Student: The target is the KH type-2 domain of small ribosomal subunit protein uS3 from Xylella fastidiosa.

Target sequence: VRQVLRKKMSQAGISKILIERPSNTACVSMHVARPGVVIGKRGEDIEMLRKQVSDIMGVSVHINVIEVR

Starting antibody Fv: VH: EVQLVQSGAEVKKPGASVKVSCKASGYTSTYAQYHWVRQAPGQGLEWIGGIDEEDGETKYRQKFQGRVTMTADTSTSTVYMELSSLRSEDTAVYYCARLIYGGGSYGGYHSTYVWGQGTLVTVSS VL: DVQVTQSPSSLSASVGDRVTITCRSSQSLRRRSGRNLLSWYLHKPGKAPQLLIYEASNRASGVPDRFSGSGSGTDFTLTISSLQPEDFATYYCMQDYDDPLTFGQGTKVEIK

Computed backbone of the complex, before any changes:
Amino acid sequence: VRQVLRKKMSQAGISKILIERPSNTACVSMHVARPGVVIGKRGEDIEMLRKQVSDIMGVSVHINVIEVR
Amino acid sequence: EVQLVQSGAEVKKPGASVKVSCKASGYTSTYAQYHWVRQAPGQGLEWIGGIDEEDGETKYRQKFQGRVTMTADTSTSTVYMELSSLRSEDTAVYYCARLIYGGGSYGGYHSTYVWGQGTLVTVSS
Amino acid sequence: DVQVTQSPSSLSASVGDRVTITCRSSQSLRRRSGRNLLSWYLHKPGKAPQLLIYEASNRASGVPDRFSGSGSGTDFTLTISSLQPEDFATYYCMQDYDDPLTFGQGTKVEIK
């Protein structure tokens, strides 16, 4: 999962990826310099990323994007 | 908890310019796109344009192209809309709205807007 | 430009009535993700527009459950199941599928 996130969002300036698995879900926190790159126009990129990560992990996934300066 | 506070009402003469400010408070860690929308008396809501706070990219509705300028000051969390060559039909309440995606505290992927209180701009001779 | 058209332009209703407002888009508002980028707002004079429904069917935080949204693609509906005194206002649909953002012409809900 980490490598997929880093590869897909390489231009976002990722500094940290935190993955937590409470119960039957996963929460992915991405610390990035350019949150707009991760989110994409109208939030399409982040929703597609969420679906892809959910498919990989086999659970429901929430993605948090945290701006790092 | 995010609030948008706009500058106060203005009275202008035809041909003048007006610059309306929109200051965000509450938190500033979220990616933001701002939009400006107006409502003339007895009319519906009309989009003027928008600005991406991250890179300053702007888009304007064609009818305002050449008369509107939007800028952002990230150090003060403030965006501005300047409208020039004012006409009486520019009399309206001007709103800023801040679009927030899943960058909020709990990671939602939904587009939501927070709106400022509005700024009345009156253009009269 | 994406156009959205509301119906009706106005209506008169009594407290307790069920109210239905429709919004039709000139093109599909469904994104590849499956999200329908249409919102419903309540607007009263002298106040900022208040978000009621986002992404066609999701109720915004703090919005009473008498408000509901439905539809997908090009046809959308806002329903107020039991009209309350504070619900007399003008309602707008808005698309944010693409720039320019466009609004319906508004539906004024007046007390009968």
């Amino acid at each position: 999962v980490r490598q997929v996130l880093r590869k897909k969002m390489s231009q976002a300036g990722i500094s940290k990826i935190l993955i937590e698995r409470p119960s039957n879900t996963a929460c992915v926190s991405m610390h990035v310099a350019r949150p707009g790159v991760v989110i994409g126009k109208r939030g399409e990129d982040i929703e597609m990323l969420r679906k892809q990560v959910s498919d990989i992990m086999g659970v429901s996934v929430h993605i948090n994007v945290i701006e790092v300066r | 908890e995010v609030q948008l506070v706009q500058s106060g009402a203005e009275v202008k003469k035809p041909g003048a310019s007006v610059k309306v400010s929109c200051k965000a408070s509450g938190y500033t860690s979220t990616y933001a796109q701002y939009h400006w929308v107006r409502q003339a008396p007895g009319q519906g809501l009309e989009w003027i344009g928008g600005i991406d706070e991250e890179d300053g990219e702007t888009k304007y509705r064609q009818k305002f192209q050449g008369r509107v300028t939007m800028t952002a000051d990230t150090s003060t969390s403030t965006v501005y809309m300047e409208l020039s060559s004012l006409r009486s039909e520019d009399t309206a309440v001007y709103y800023c709205a801040r679009l927030i995606y899943g960058g909020g505290s709990y990671g939602g992927y939904h587009s939501t807007y927070v709106w400022g209180q509005g700024t009345l701009v009156t253009v009269s001779s | 430009d994406v156009q959205v058209t509301q119906s009706p332009s106005s209506l008169s209703a009594s407290v307790g009535d069920r109210v239905t407002i429709t919004c039709r888009s000139s093109q599909s508002l469904r994104r590849r993700s499956g999200r329908n980028l249409l919102s419903w707002y309540l607007h009263k004079p002298g106040k900022a527009p208040q978000l009621l429904i986002y992404e066609a069917s999701n109720r915004a935080s703090g919005v009473p459950d008498r408000f509901s949204g439905s539809g997908s693609g090009t046809d959308f509906t806002l329903t107020i199941s039991s009209l309350q005194p504070e619900d007399f206002a003008t309602y707008y649909c808005m698309q944010d599928y693409d720039d320019p953002l466009t609004f319906g012409q508004g539906t004024k809900v007046e007390i009968k």

Tutor: All structures and outcomes here are computed predictions rather than measurements, and real binding may differ.

Student: Numbering each chain sequentially, the first step changes heavy tyrosine 101 to tryptophan, light aspartate 96 to tyrosine and light tyrosine 97 to tryptophan. What happens?

Tutor: Heavy Tyr101 lies against target Ile39, Arg42 and Gly43. Light Asp96 hydrogen-bonds through its backbone to that arginine, which light Tyr97 grazes. Predicted binding is about the same, so the starting design stays. Heavy Trp101 and light Tyr96 keep those contacts, and light Trp97 adds a backbone bond to target Arg42. Larger rings apparently offer little here.

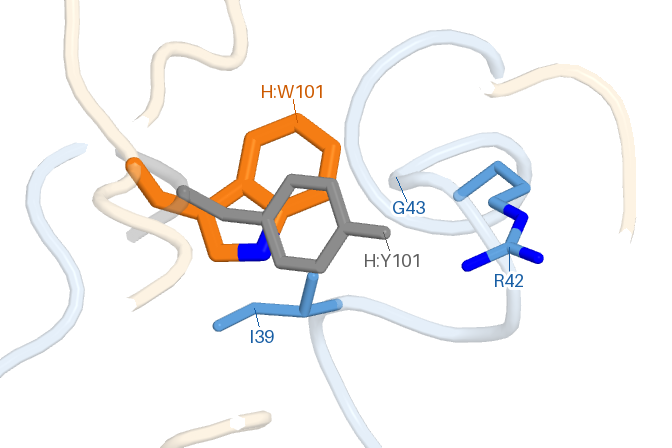
Heavy tyrosine 101 to tryptophan, with the old side chain gray, the new one orange, and target Ile39, Arg42 and Gly43 blue. Dashes in these pictures mark polar contacts in a single prediction; the discussion ignores those that don't recur across predictions.

Student: What about heavy serine 29 to leucine, heavy tyrosine 101 to tryptophan and light arginine 35 to tyrosine?

Tutor: Heavy Ser29 brushes target Glu67, while light Arg35 forms a salt bridge with target Glu44 and bonds to target Arg42's backbone. This variant is predicted to bind slightly more weakly and is dropped. Heavy Leu29 meets target Pro35 and Glu67, but light Tyr35 loses both polar links, probably outweighing that gain.

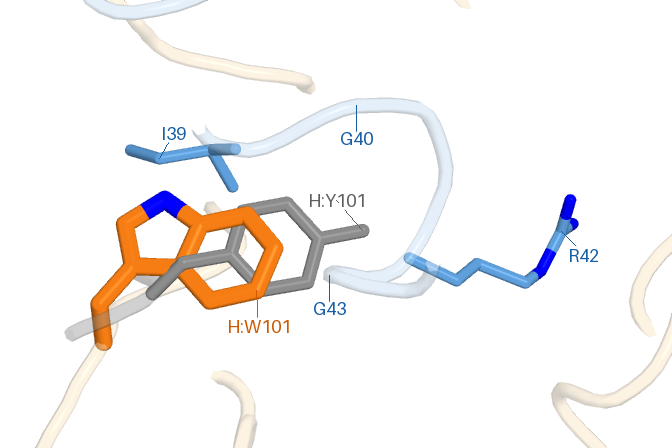
Heavy tyrosine 101 to tryptophan, beside target Ile39, Gly40, Arg42 and Gly43.

Student: And heavy serine 29 to phenylalanine, heavy tyrosine 109 to tryptophan and light arginine 31 to leucine?

Tutor: Heavy Tyr109 touches target Ile46 and Ile63. Light Arg31 rests on target Glu44, near the likewise positive target Arg42. The result is predicted to bind more tightly and becomes the best design so far. Heavy Phe29 covers target Pro35, Ile39, Val65 and Glu67, heavy Trp109 contacts target Ile46 and Val65, and light Leu31 stays on target Glu44. Fuller hydrophobic packing and less repulsion may both help.

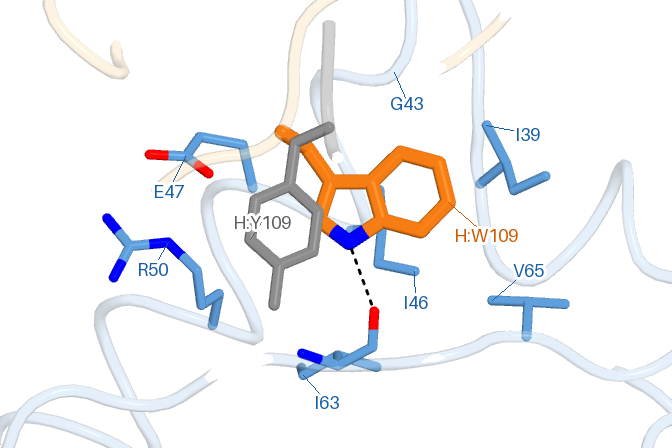
Heavy tyrosine 109 to tryptophan, among target Ile46, Glu47, Ile63 and Val65.

Student: How about heavy phenylalanine 29 to leucine, heavy tryptophan 109 to tyrosine and light serine 33 to glycine?

Tutor: Both rings touch target Val65, and light Ser33 hydrogen-bonds to target Glu44 and Lys51. The variant is predicted to bind much more weakly and is discarded. It cannot be placed reliably on the target, so blaming smaller side chains or the lost serine hydroxyl is conjecture.

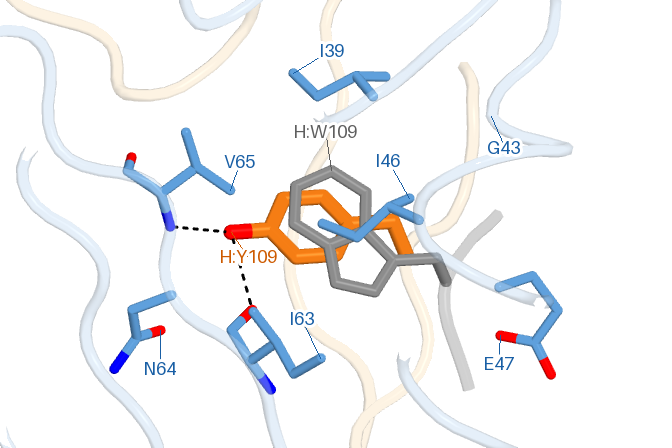
Heavy tryptophan 109 to tyrosine, with target Ile39, Ile46, Ile63 and Val65.

Student: What follows from heavy threonine 30 to lysine, light leucine 31 to arginine and light serine 33 to glutamine?

Tutor: Heavy Thr30 hydrogen-bonds to target Glu67, and both light residues contact target Glu44. Much weaker binding is predicted, so none is kept. Again there is no trustworthy arrangement to inspect. This step and the previous one both replace light Ser33, suggesting, without proving, that its small polar side chain matters.

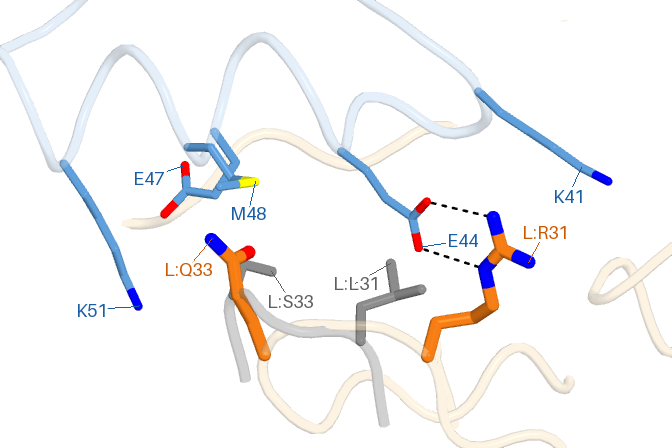
Light serine 33 to glutamine and leucine 31 to arginine, near target Lys41, Glu44 and Lys51.

Student: Next come heavy glutamate 54 to glutamine, tyrosine 101 to asparagine and glycine 108 to tyrosine. How do they fare?

Tutor: Heavy Glu54 bonds to target Gly36's backbone, heavy Tyr101 covers target Ile39, Arg42 and Gly43, and heavy Gly108 skims target Glu47 and Arg50. This design is predicted to bind more weakly and is set aside. Heavy Tyr108 reaches target Arg50, but heavy Gln54 loses the bond. Heavy Asn101 bonds to target Gly43's backbone while leaving Arg42, perhaps a poor exchange for a ring.

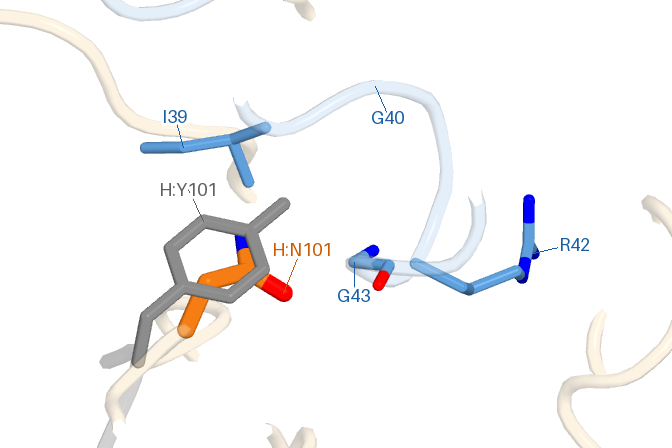
Heavy tyrosine 101 to asparagine, beside target Ile39, Arg42 and Gly43.

Student: And heavy tyrosine 101 to phenylalanine with heavy glycine 108 to arginine?

Tutor: Starting from those same contacts, the pair is predicted to bind more tightly, giving a new best design so far. Heavy Phe101 keeps the ring's contacts, and heavy Arg108 lies along target Glu47 and Arg50. Shedding a hydroxyl or adding a long side chain could help, but their shares are unresolved.

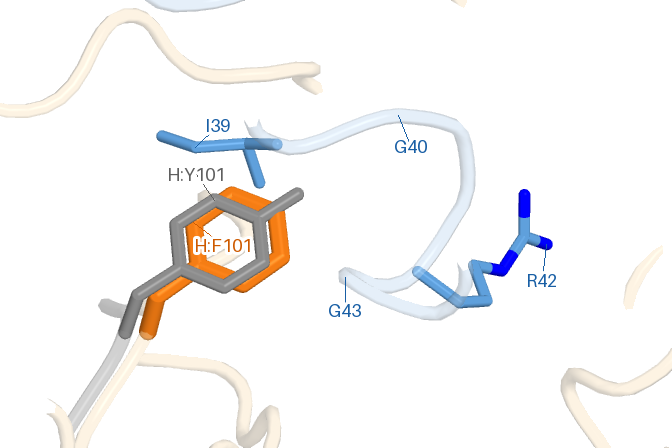
Heavy tyrosine 101 to phenylalanine, beside target Ile39, Arg42 and Gly43.

Student: What of heavy glutamine 33 to glutamate, heavy glycine 104 to aspartate and light leucine 31 to tyrosine?

Tutor: Heavy Gln33 hydrogen-bonds to target Arg42, heavy Gly104 has no consistent partner, and light Leu31 touches target Glu44. Tighter binding is predicted, and all three replacements carry forward. Target Arg42 gains a salt bridge from heavy Glu33, packing from light Tyr31 and a hydrogen bond from heavy Tyr113. Heavy Asp104 only grazes target His62. Surrounding the positive arginine with acid and rings plausibly explains the gain.

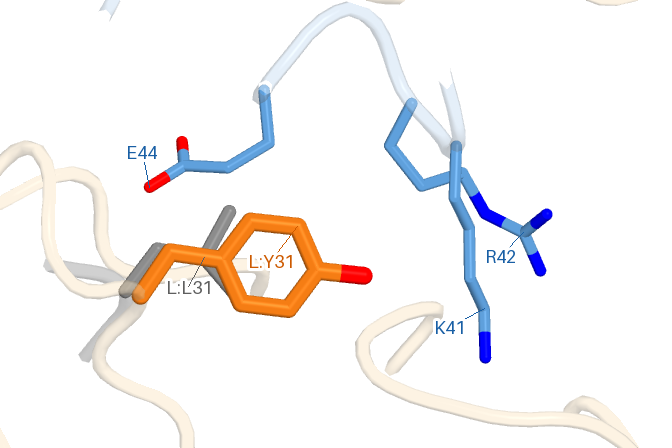
Light leucine 31 to tyrosine, near target Lys41, Arg42 and Glu44.

Student: Then heavy phenylalanine 29 to glycine, arginine 108 to glycine and tryptophan 109 to tyrosine?

Tutor: The two rings share target Ile39 and Val65, and heavy Arg108 leans on target Arg50. The variant is predicted to bind more weakly and is dropped. Both glycines make little contact, and heavy Tyr109 sits against target Ile46, Glu47, Arg50 and Ile63. Uncovering hydrophobic surface is a likely cost.

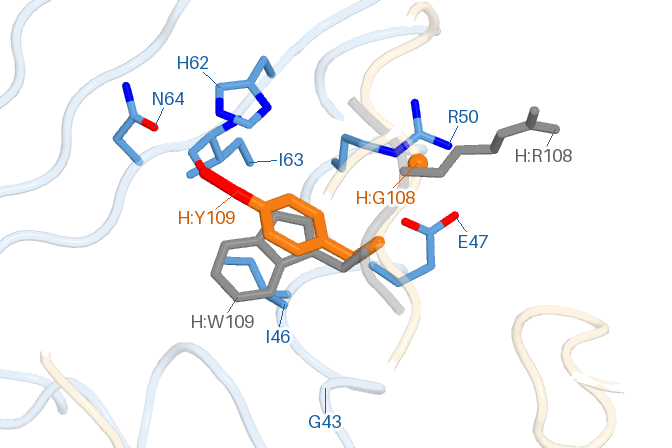
Heavy tryptophan 109 to tyrosine and arginine 108 to glycine, with target Ile46, Glu47, Arg50 and Ile63.

Student: What about heavy tyrosine 31 to phenylalanine and light leucine 37 to methionine?

Tutor: Heavy Tyr31 touches target Gly36 and Ile39, and light Leu37 touches target Arg42. Predicted binding hardly moves, so neither is adopted. Both new residues keep those partners, and heavy Phe31 adds target Pro35. Similar nonpolar surfaces seem to serve equally.

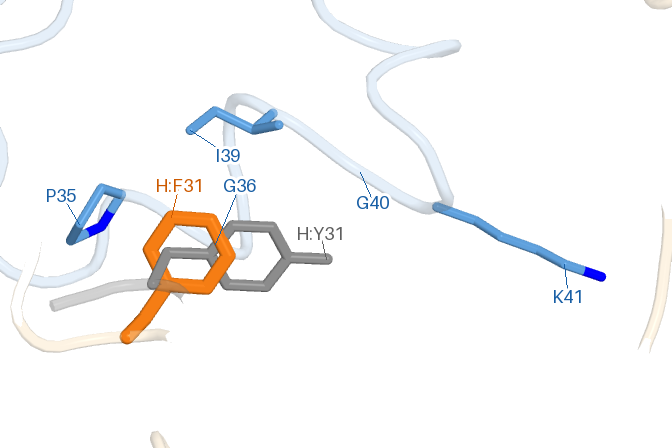
Heavy tyrosine 31 to phenylalanine, beside target Pro35, Gly36 and Ile39.

Student: And heavy arginine 108 to glycine, light tyrosine 31 to histidine and light leucine 37 to methionine?

Tutor: Heavy Arg108 contacts target Arg50, and both light residues flank target Arg42. This combination is predicted to bind more weakly and is not kept. Light His31 hydrogen-bonds to target Glu44 but leaves target Arg42, as do heavy Phe101 and Tyr113. A looser enclosure of that arginine may be responsible.

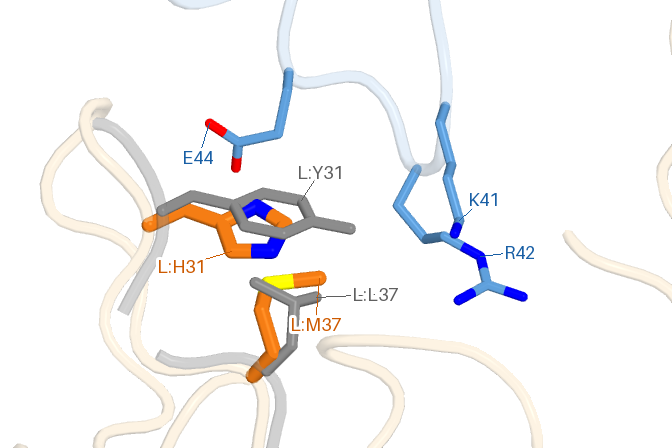
Light tyrosine 31 to histidine and leucine 37 to methionine, near target Lys41, Arg42 and Glu44.

Student: How do heavy threonine 30 to histidine, glutamate 54 to lysine and leucine 99 to glutamate fare?

Tutor: Heavy Thr30 and Glu54 hydrogen-bond to target Glu67 and Gly36 respectively, and heavy Leu99 touches target Arg42. The prediction is weaker binding, so the best design so far stands. Both bonds vanish, and heavy Glu99 meets target Arg42 without a salt bridge, apparently offering no compensation.

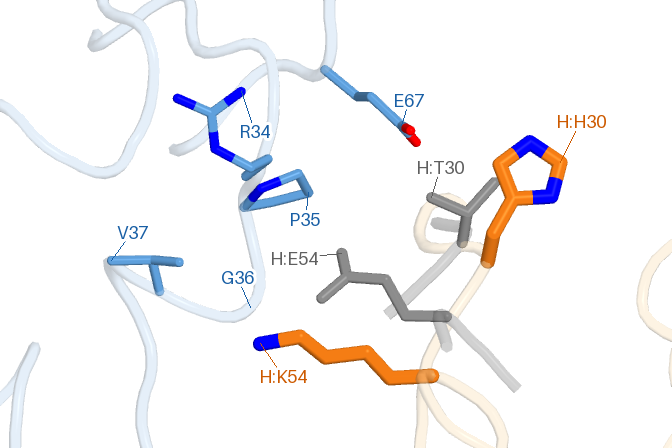
Heavy glutamate 54 to lysine and threonine 30 to histidine, with target Gly36, Val37 and Glu67.

Student: What about heavy phenylalanine 101 to tyrosine and serine 105 to tyrosine?

Tutor: Heavy Phe101 covers target Ile39, Arg42 and Gly43, and heavy Ser105's backbone bonds to target His62. The variant is predicted to bind about as tightly and is not adopted. Those contacts persist, suggesting that either ring fits and the backbone bond needs no serine.

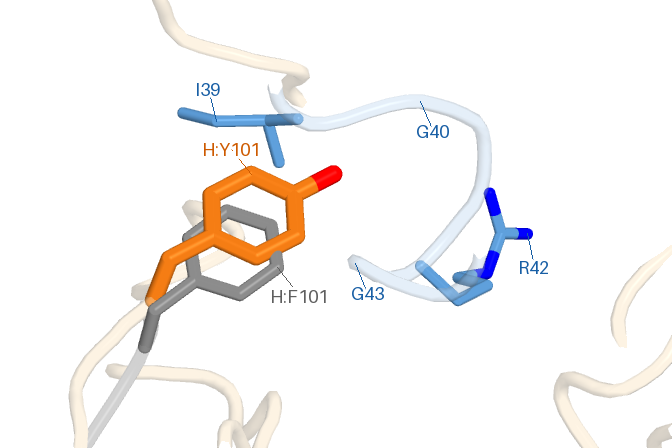
Heavy phenylalanine 101 to tyrosine, beside target Ile39, Arg42 and Gly43.

Student: And heavy threonine 30 to serine with light tyrosine 31 to leucine?

Tutor: Heavy Thr30 bonds to target Glu67, and light Tyr31 spans target Arg42 and Glu44. Predicted binding is essentially unchanged, so neither carries forward. Heavy Ser30 preserves the hydroxyl's bond. Light Leu31 keeps only target Glu44, so the ring seems dispensable.

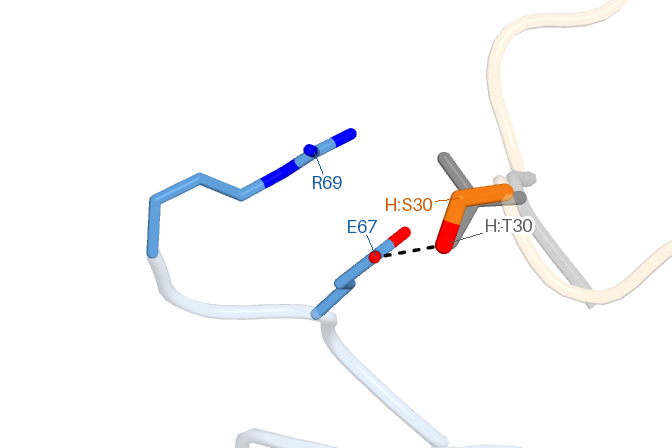
Heavy threonine 30 to serine, near target Glu67 and Arg69.

Student: What happens with heavy tyrosine 34 to phenylalanine and arginine 108 to glycine?

Tutor: Heavy Tyr34 lacks a regular target partner, while heavy Arg108 rests on target Arg50. Binding is expected to stay similar, and the best design so far remains. Heavy Gly108 makes little contact, but the backbones of heavy Tyr106 and Gly107 bond to target Arg50, possibly compensating.

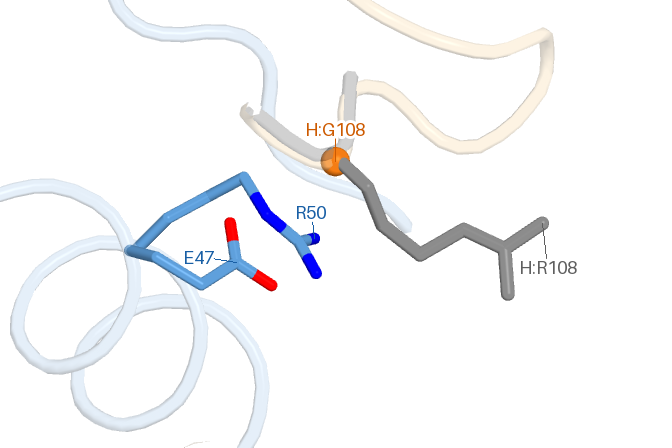
Heavy arginine 108 to glycine, beside target Glu47 and Arg50.

Student: And light arginine 35 to tyrosine with light leucine 101 to tyrosine?

Tutor: Light Arg35 holds target Glu44 and the backbone of target Arg42, a residue light Leu101 just brushes. This pair is predicted to bind much more weakly and is rejected, with no dependable bound structure. Losing the salt bridge probably hurts, but the earlier step with light Tyr35 cost little, so the bulkier light Tyr101 or the changed surroundings may contribute.

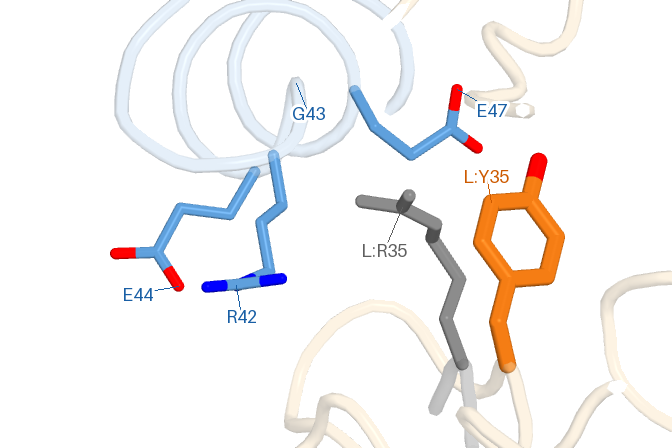
Light arginine 35 to tyrosine, near target Arg42, Glu44 and Glu47.

Student: Which design is best overall?

Tutor: The one from step eight, with heavy Phe29, Glu33, Phe101, Asp104, Arg108 and Trp109, plus light Tyr31. It is predicted to bind much more tightly than the start, with moderate confidence in its interface.

Its sequence: VH: EVQLVQSGAEVKKPGASVKVSCKASGYTFTYAEYHWVRQAPGQGLEWIGGIDEEDGETKYRQKFQGRVTMTADTSTSTVYMELSSLRSEDTAVYYCARLIFGGDSYGRWHSTYVWGQGTLVTVSS VL: DVQVTQSPSSLSASVGDRVTITCRSSQSLRYRSGRNLLSWYLHKPGKAPQLLIYEASNRASGVPDRFSGSGSGTDFTLTISSLQPEDFATYYCMQDYDDPLTFGQGTKVEIK

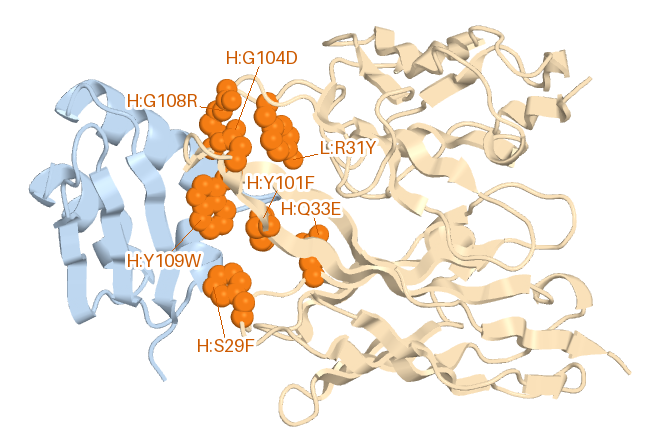
The whole final complex, with the target pale blue, the binder pale orange and side chains differing from the start as orange spheres.

Student: So what does this target want from a binder?

Tutor: The predictions favor large aromatics at heavy 29 and 109 over target Ile39, Ile46 and Val65, though their effects are never isolated. They favor surrounding target Arg42 with acids at heavy 33 and light 96 and 99, plus a ring at heavy 101. Target Glu44 appears best served by light Ser33 and Arg35, target Glu67 by a small hydroxyl side chain at heavy 30, and target Gly36 by heavy Glu54. Heavy 108 can tolerate glycine, and light 31 leucine. The predictions argue against shrinking heavy 29 and 109 together, opening the enclosure around target Arg42, or trading those polar anchors for bulk.